Q: The target is a cytochrome c domain-containing protein from a Gammaproteobacteria bacterium.

Target sequence: MTVGRTLYEEGDLTSDIPSCKSCHGMPDTKTVSSLTPKLHGLNIDVVVSQLKRYKNGIRNNDEDGVMRAIAEKLSEEQIKSLSQYIWMLGAE

Starting minibinder sequence: SRRRRRRVRRIIRRVVRKLADGKIDISNAADDLLMIILTELREFPEYRDSRRRERRALEIMREVARIMRRLSSVDRAARRIADLIFN

Computed backbone of the complex, before any changes:
């Protein structure tokens, strides 16, 4: 069990981080809307870069600031662990 | 499929529309379009490999950047970007 898996599937209530799965789904499920991308199998560097761009506010086209708020709560280590889990989801 | 291409074109059009209306800048449009392109490329057998998929997405994004800098028609731009994914 990794930090990234736990964050993706369950979130972290103590840090007020919702699960990524609740919006982005699992490989065999749909996302919550057509504007919410499927994440599984994305390259590790892409996921790290895009979460960091939300965290620092450069990427700011998220509705109501939802992704910015989530990314702000993530440490760099959590971002790295998430990116590894997301990549692994597409390898299977 | 033609139905999938039309759906993807519509999603792309929403992003390009926001750029054209000045609601987002070109950097944010590129971020959103990259994610759409990567999502759709993984549905092609030749792009199941993540390294090849990323390489192709970056090639497409170079042309997308040119389209966005010369943006004159939202519908035409959306069609051209979708064509880069499906052609």
């Amino acid at each position: 069990m990794t930090v990234g898996r736990t964050l993706y599937e369950e979130g972290d209530l103590t840090s007020d981080i919702p699960s990524c799965k609740s919006c982005h789904g699992m490989p065999d499920t749909k996302t919550v809307s057509s504007l919410t991308p499927k994440l599984h199998g994305l390259n590790i560097d892409v996921v790290v870069s895009q979460l960091k761009r939300y965290k620092n506010g450069i990427r700011n086209n998220d509705e109501d600031g939802v992704m910015r708020a989530i990314a702000e709560k993530l440490s760099e280590e959590q971002i790295k662990s998430l990116s590894q889990y997301i990549w692994m989801l597409g390898a299977e | 499929s033609r139905r999938r291409r039309r759906r993807v074109r519509r999603i792309i059009r929403r992003v390009v529309r926001k750029l054209a209306d000045g609601k987002i800048d070109i950097s944010n449009a590129a971020d959103d379009l990259l994610m759409i392109i990567l999502t759709e490329l993984r549905e092609f057998p030749e792009y199941r490999d993540s390294r090849r998929r990323e390489r192709r997405a970056l090639e497409i994004m170079r042309e997308v950047a040119r389209i966005m800098r010369r943006l004159s028609s939202v519908d035409r731009a959306a069609r051209r970007i979708a064509d880069l994914i499906f052609n």

A: All structures and outcomes here are computed predictions, untested by experiment.

Q: What does E54A, in the binder's third helix, do?

A: Predicted binding is reduced. In the parent sequence, the binder's Glu54 lies against the target's Asn43 and hydrogen bonds to it. The alanine candidate cannot be placed reliably on the target, so its contacts are unknown, but a methyl group is plausibly too small to cover this patch. Glu54 stays.

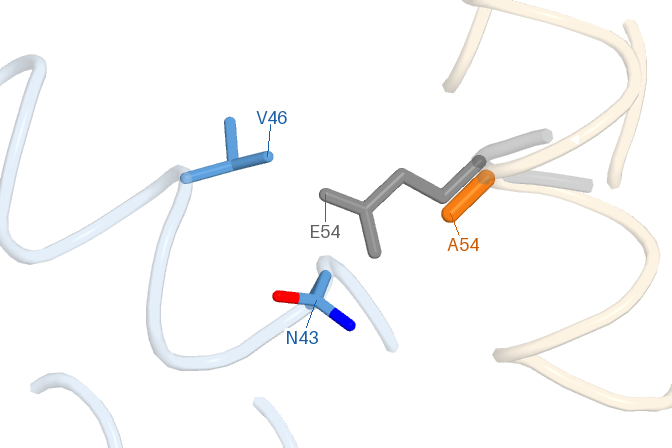
E54A is shown near the target's Asn43 and Val46, with the old side chain in gray, the new one in orange and target residues in blue. These views use one predicted model apiece and draw its polar contacts as dashes; only those that persist from model to model count as bonds in the text.

Q: How about D31Q, in the second helix?

A: The modelled interaction gets much weaker. The binder's Asp31 forms a salt bridge with the target's Arg53, hydrogen bonds to its Gln50 and rests against its Arg59. Glutamine is longer and neutral, probably a poor replacement for a compact negative charge beside these arginines. No dependable bound arrangement emerges, and the substitution is dropped.

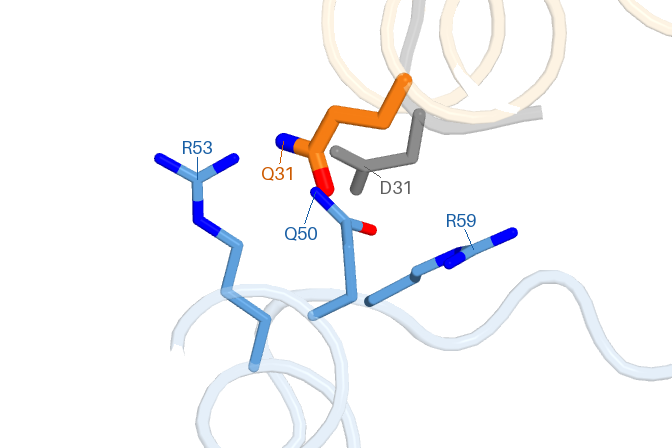
D31Q is shown with the target's Gln50, Arg53 and Arg59.

Q: And D31N at the same position?

A: This is expected to reduce affinity sharply, and the binder's placement is again uncertain. Asparagine is about the size of aspartate and can still hydrogen bond, but it cannot form the salt bridge with the target's Arg53. That suggests the charge matters, and Asp31 remains.

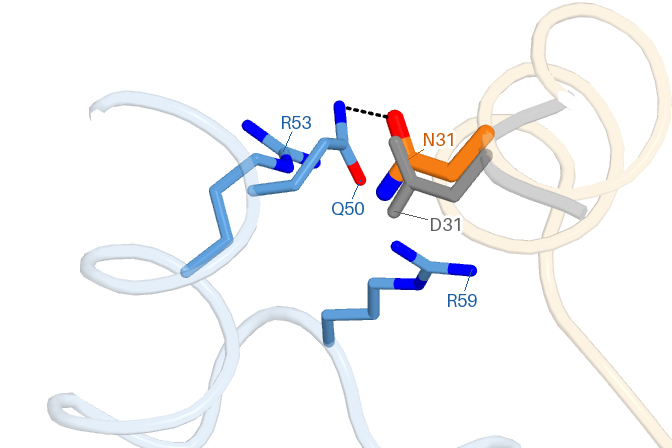
D31N appears beside the target's Gln50, Arg53 and Arg59.

Q: What happens with R42P, further along the second helix?

A: The modelled interaction gets weaker. The binder's Arg42 lies along the target's His40 and hydrogen bonds to its backbone. Proline cannot donate that bond and tends to disrupt helices. Either effect could contribute, though there is no trustworthy complex to inspect. The parent sequence keeps Arg42.

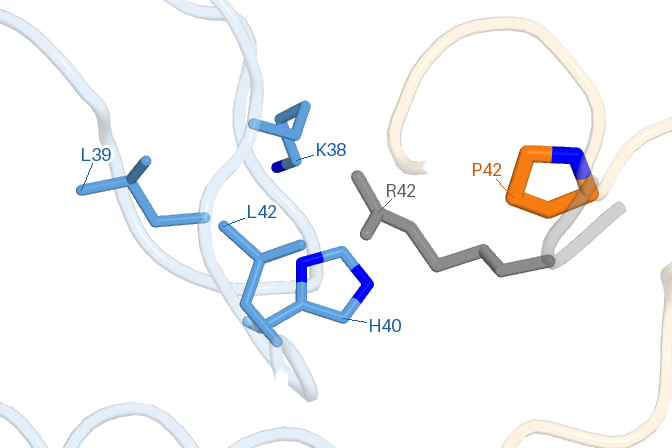
R42P is shown with the target's Lys38, Leu39, His40 and Leu42.

Q: What about R53T, in the binder's third helix?

A: Predicted binding is essentially unchanged. The binder's Arg53 reaches the backbone of the target's Gly41 with a hydrogen bond, whereas the shorter threonine makes no consistent contact. That bond therefore seems to contribute little here. With nothing gained, the parent sequence stands.

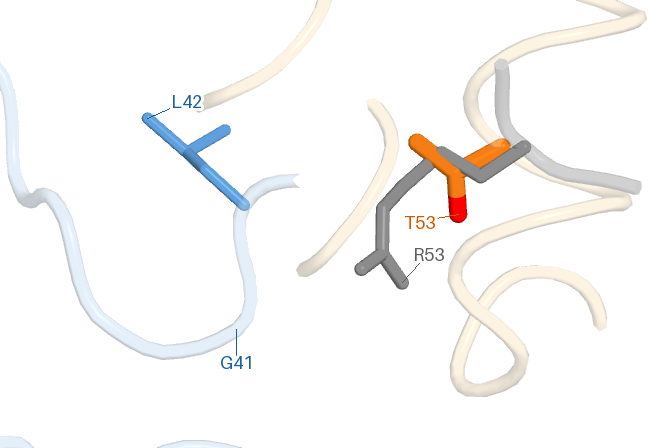
R53T is shown near the target's Gly41 and Leu42.

Q: How does I11V, in the first helix, fare?

A: Expected affinity stays about the same. The binder's Ile11 only grazes the target's Ser34 and Leu35. Valine, also branched but smaller, settles against Ser34, and the binder's Arg14 comes to rest on Leu35. These added contacts bring no evident benefit, and valine is not adopted.

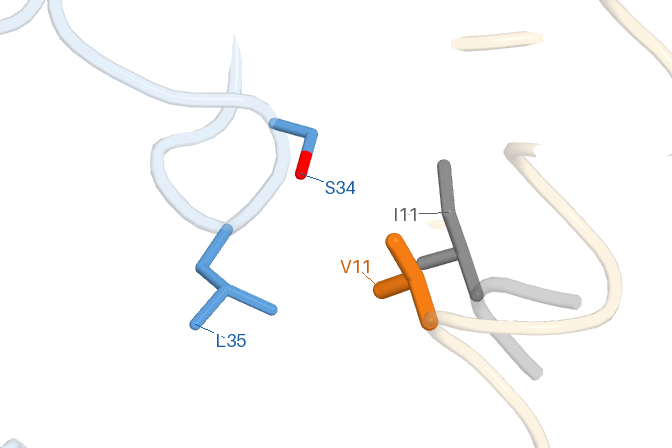
I11V appears with the target's Ser34 and Leu35.

Q: Back in the second helix, what does D31Y do?

A: Predicted binding is greatly reduced, and no reliable complex emerges. Tyrosine removes the charge that pairs with the target's Arg53, and its bulky ring may fit poorly where aspartate meets the target's Gln50 and Arg59. The candidate is set aside.

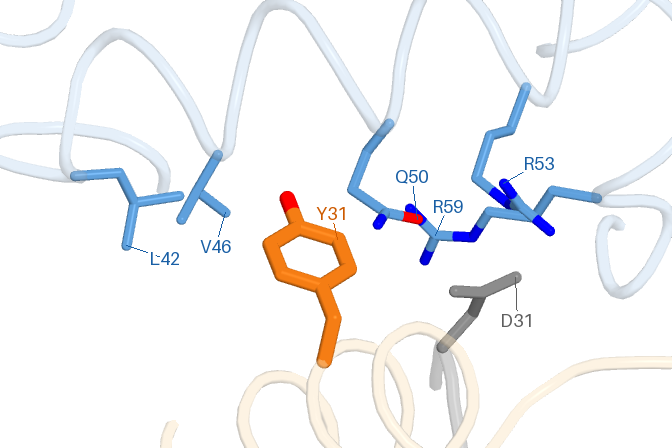
D31Y is shown among the target's Leu42, Val46, Gln50, Arg53 and Arg59.

Q: And L38V, in the same helix?

A: The modelled interaction is about as strong as before. The binder's Leu38 sits on a hydrophobic patch formed by the target's Leu42 and Val46. Valine keeps the Leu42 contact but no longer reaches Val46, so a smaller nonpolar side chain appears sufficient. The parent sequence retains leucine.

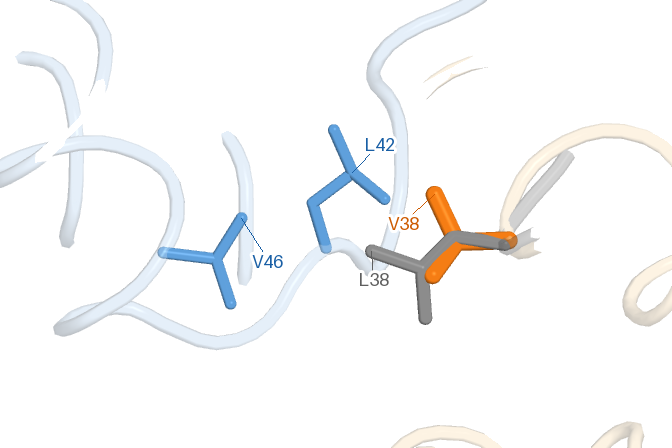
L38V is shown beside the target's Leu42 and Val46.

Q: What comes of D31E?

A: It is expected to reduce affinity greatly. Glutamate keeps the negative charge and adds just one methylene group, yet the binder no longer has a well-defined place on the target. Taken with the other substitutions here, this suggests that the site around the target's Gln50, Arg53 and Arg59 needs a carboxylate at aspartate's particular reach. Asp31 is kept.

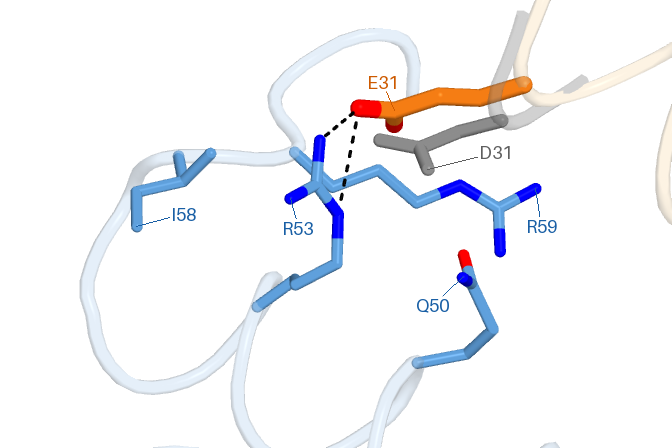
D31E appears with the target's Gln50, Arg53, Ile58 and Arg59.

Q: What about L34K, one helical turn along?

A: Predicted binding is effectively unchanged. The binder's Leu34 just brushes the target's Gln50, and lysine finds no lasting partner on the target. The position seems peripheral enough to accept a charge in place of a nonpolar group. The substitution is not carried forward.

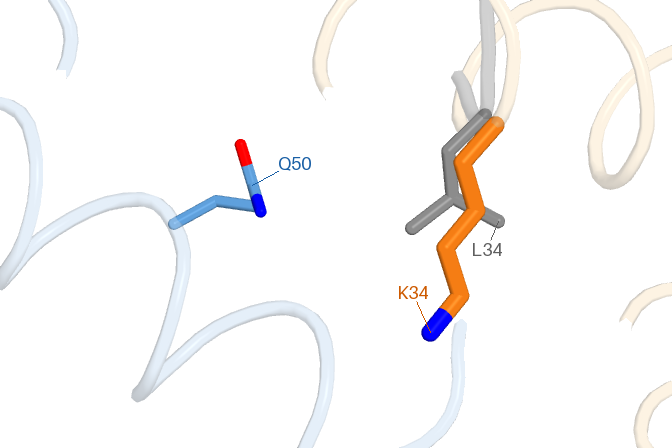
L34K is shown near the target's Gln50.

Q: How does I11L, in the first helix, turn out?

A: Predicted binding is improved, and this candidate becomes the parent sequence. Like isoleucine, leucine only skims the target's Ser34 and Leu35. The binder's Arg14 gains contact with Leu35, but it also does so with I11V, to no advantage, so the contacts do not explain the gain. Leucine's greater tendency to form helices is one possible reason.

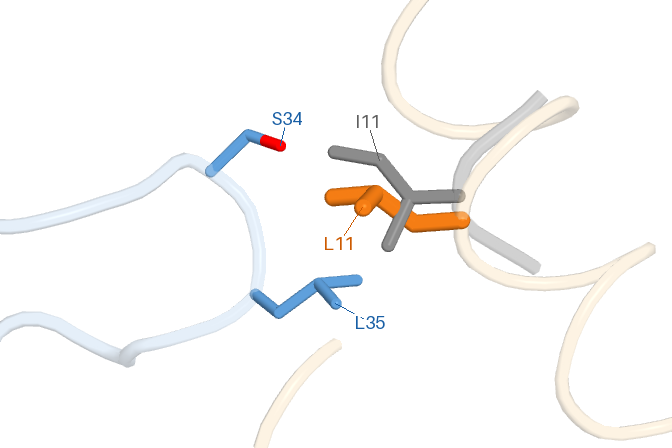
I11L is shown with the target's Ser34 and Leu35.

Q: With Leu11 in the binder, what does nearby R14Y do?

A: The modelled interaction gets weaker. Both arginine and tyrosine lie against the target's Leu35, so that contact alone gives no explanation. Arginine's flexibility, or its positive charge in the vicinity of the target's Glu63, may suit the site better than a rigid, neutral ring. Arg14 stays.

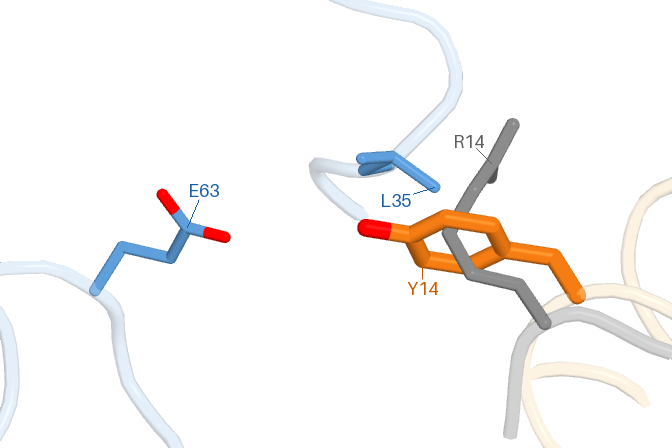
R14Y appears near the target's Leu35 and Glu63.

Q: What happens when T39E in the second helix is combined with R51D in the third?

A: The pair is expected to enhance affinity greatly, and both enter the parent sequence. The binder's Thr39 hardly reaches the target's Pro37 and Lys38, while the longer Glu39 lies against both and hydrogen bonds to the backbone of Lys38. The binder's Arg51 makes only glancing contact with the target's Asn43, whereas Asp51 hydrogen bonds to it. Elsewhere, the binder's Ser50 gains a hydrogen bond to Asn43, and its Leu11 settles onto the target's Ser34.

Carboxylates are good acceptors for backbone and side-chain amides, which may explain the gain. Neither substitution appears alone, so the credit cannot be divided.

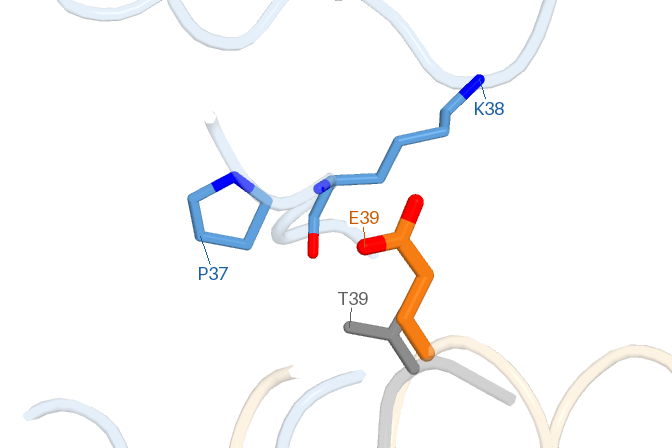
T39E is shown with the target's Pro37 and Lys38.

Q: What does E54A do in this new parent sequence?

A: Here predicted binding is greatly reduced. Ala54 still touches the target's Asn43 but lacks glutamate's hydrogen bond. Distant contacts go too: the binder's Leu11 leaves the target's Ser34, its Lys18 loses a hydrogen bond to the target's Asn61, and its Glu39 loses the bond to the target's Lys38 backbone. Such a small side chain may let the whole binder sit differently. Alanine is not kept.

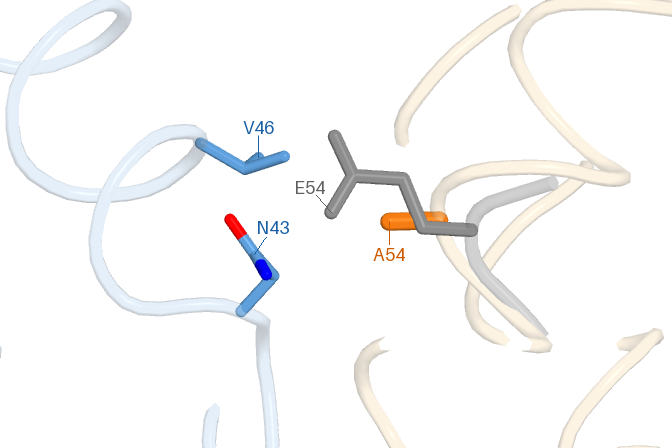
E54A appears beside the target's Asn43 and Val46.

Q: And S50R, also in the third helix?

A: The modelled interaction becomes far weaker. The binder's Ser50 hydrogen bonds to the target's Asn43 and Trp87. Arginine instead leans on both and bonds to the backbone of Trp87, while the binder's Arg53 loses its bond to the target's Gly41. That last bond seems dispensable in R53T, so a likelier cause is bulk or positive charge in a spot suited to a small polar group. Ser50 remains.

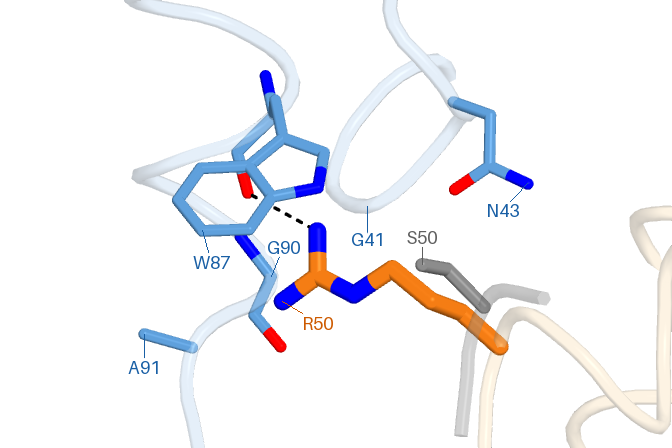
S50R is shown among the target's Gly41, Asn43, Trp87, Gly90 and Ala91.

Q: What about E54L?

A: This is expected to enhance affinity, and it is carried forward. Leucine gives up glutamate's hydrogen bond to the target's Asn43 but stays against that residue and adds nonpolar contact with the target's Val46. The binder's Ser50 also loses its bond to Asn43. Alongside the alanine results, this suggests that filling the space at position 54 matters more than hydrogen bonding from it.

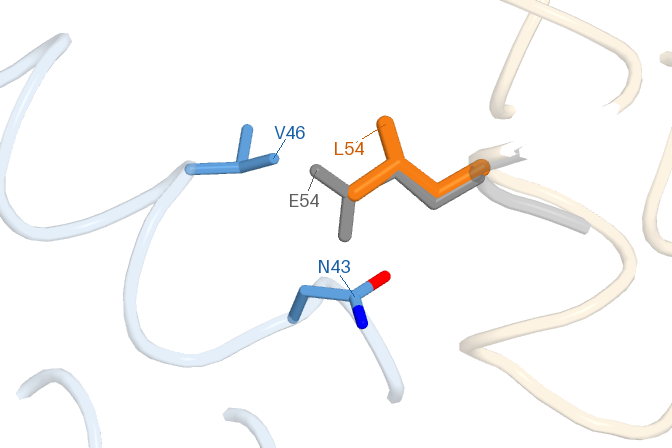
E54L is shown with the target's Asn43 and Val46.

Q: Which candidate is best overall?

A: It is the one carrying I11L, T39E, R51D and E54L, whose predicted binding is greatly improved over the start and whose interface is modelled with confidence.

Final sequence: SRRRRRRVRRLIRRVVRKLADGKIDISNAADDLLMIILEELREFPEYRDSDRRLRRALEIMREVARIMRRLSSVDRAARRIADLIFN

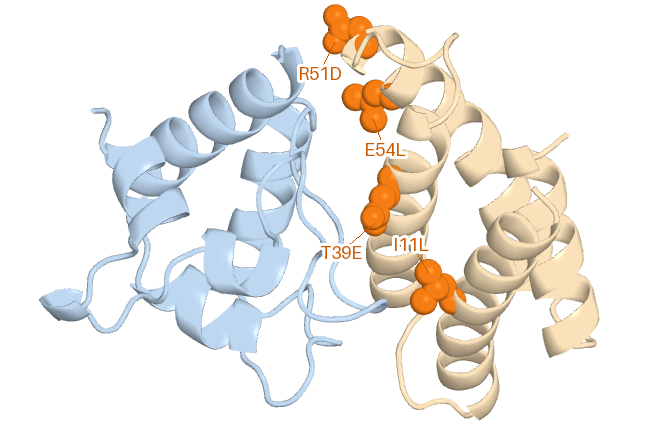
The whole final complex is shown with the target in pale blue, the binder in pale orange and the side chains that differ from the start as orange spheres.

Q: What does this target want from a binder?

A: The predictions favor aspartate at binder position 31, facing the target's Gln50, Arg53 and Arg59. Nearby, the binder's Asn28 hydrogen bonds to the target loop from Ile58 to Asn61, and its Asp32 forms a salt bridge with Arg59, although no candidate varies either. The binder's nonpolar Met35 and Leu38 cover the target's Leu42, with valine tolerated at 38, and the binder's Arg42 holds the target's His40.

They also favor Glu39 and Asp51 together on the binder, bonding to the target's Lys38 backbone and Asn43 respectively, and leucine at 54 against the target's Asn43 and Val46. In the first helix, Leu11 and Arg14 are preferred opposite the target's Ser34 and Leu35. Binder positions 34 and 53 look more forgiving.

The predictions argue against altering the charge or length of the binder's Asp31, and against alanine at 54, arginine at 50, proline at 42 and tyrosine at 14.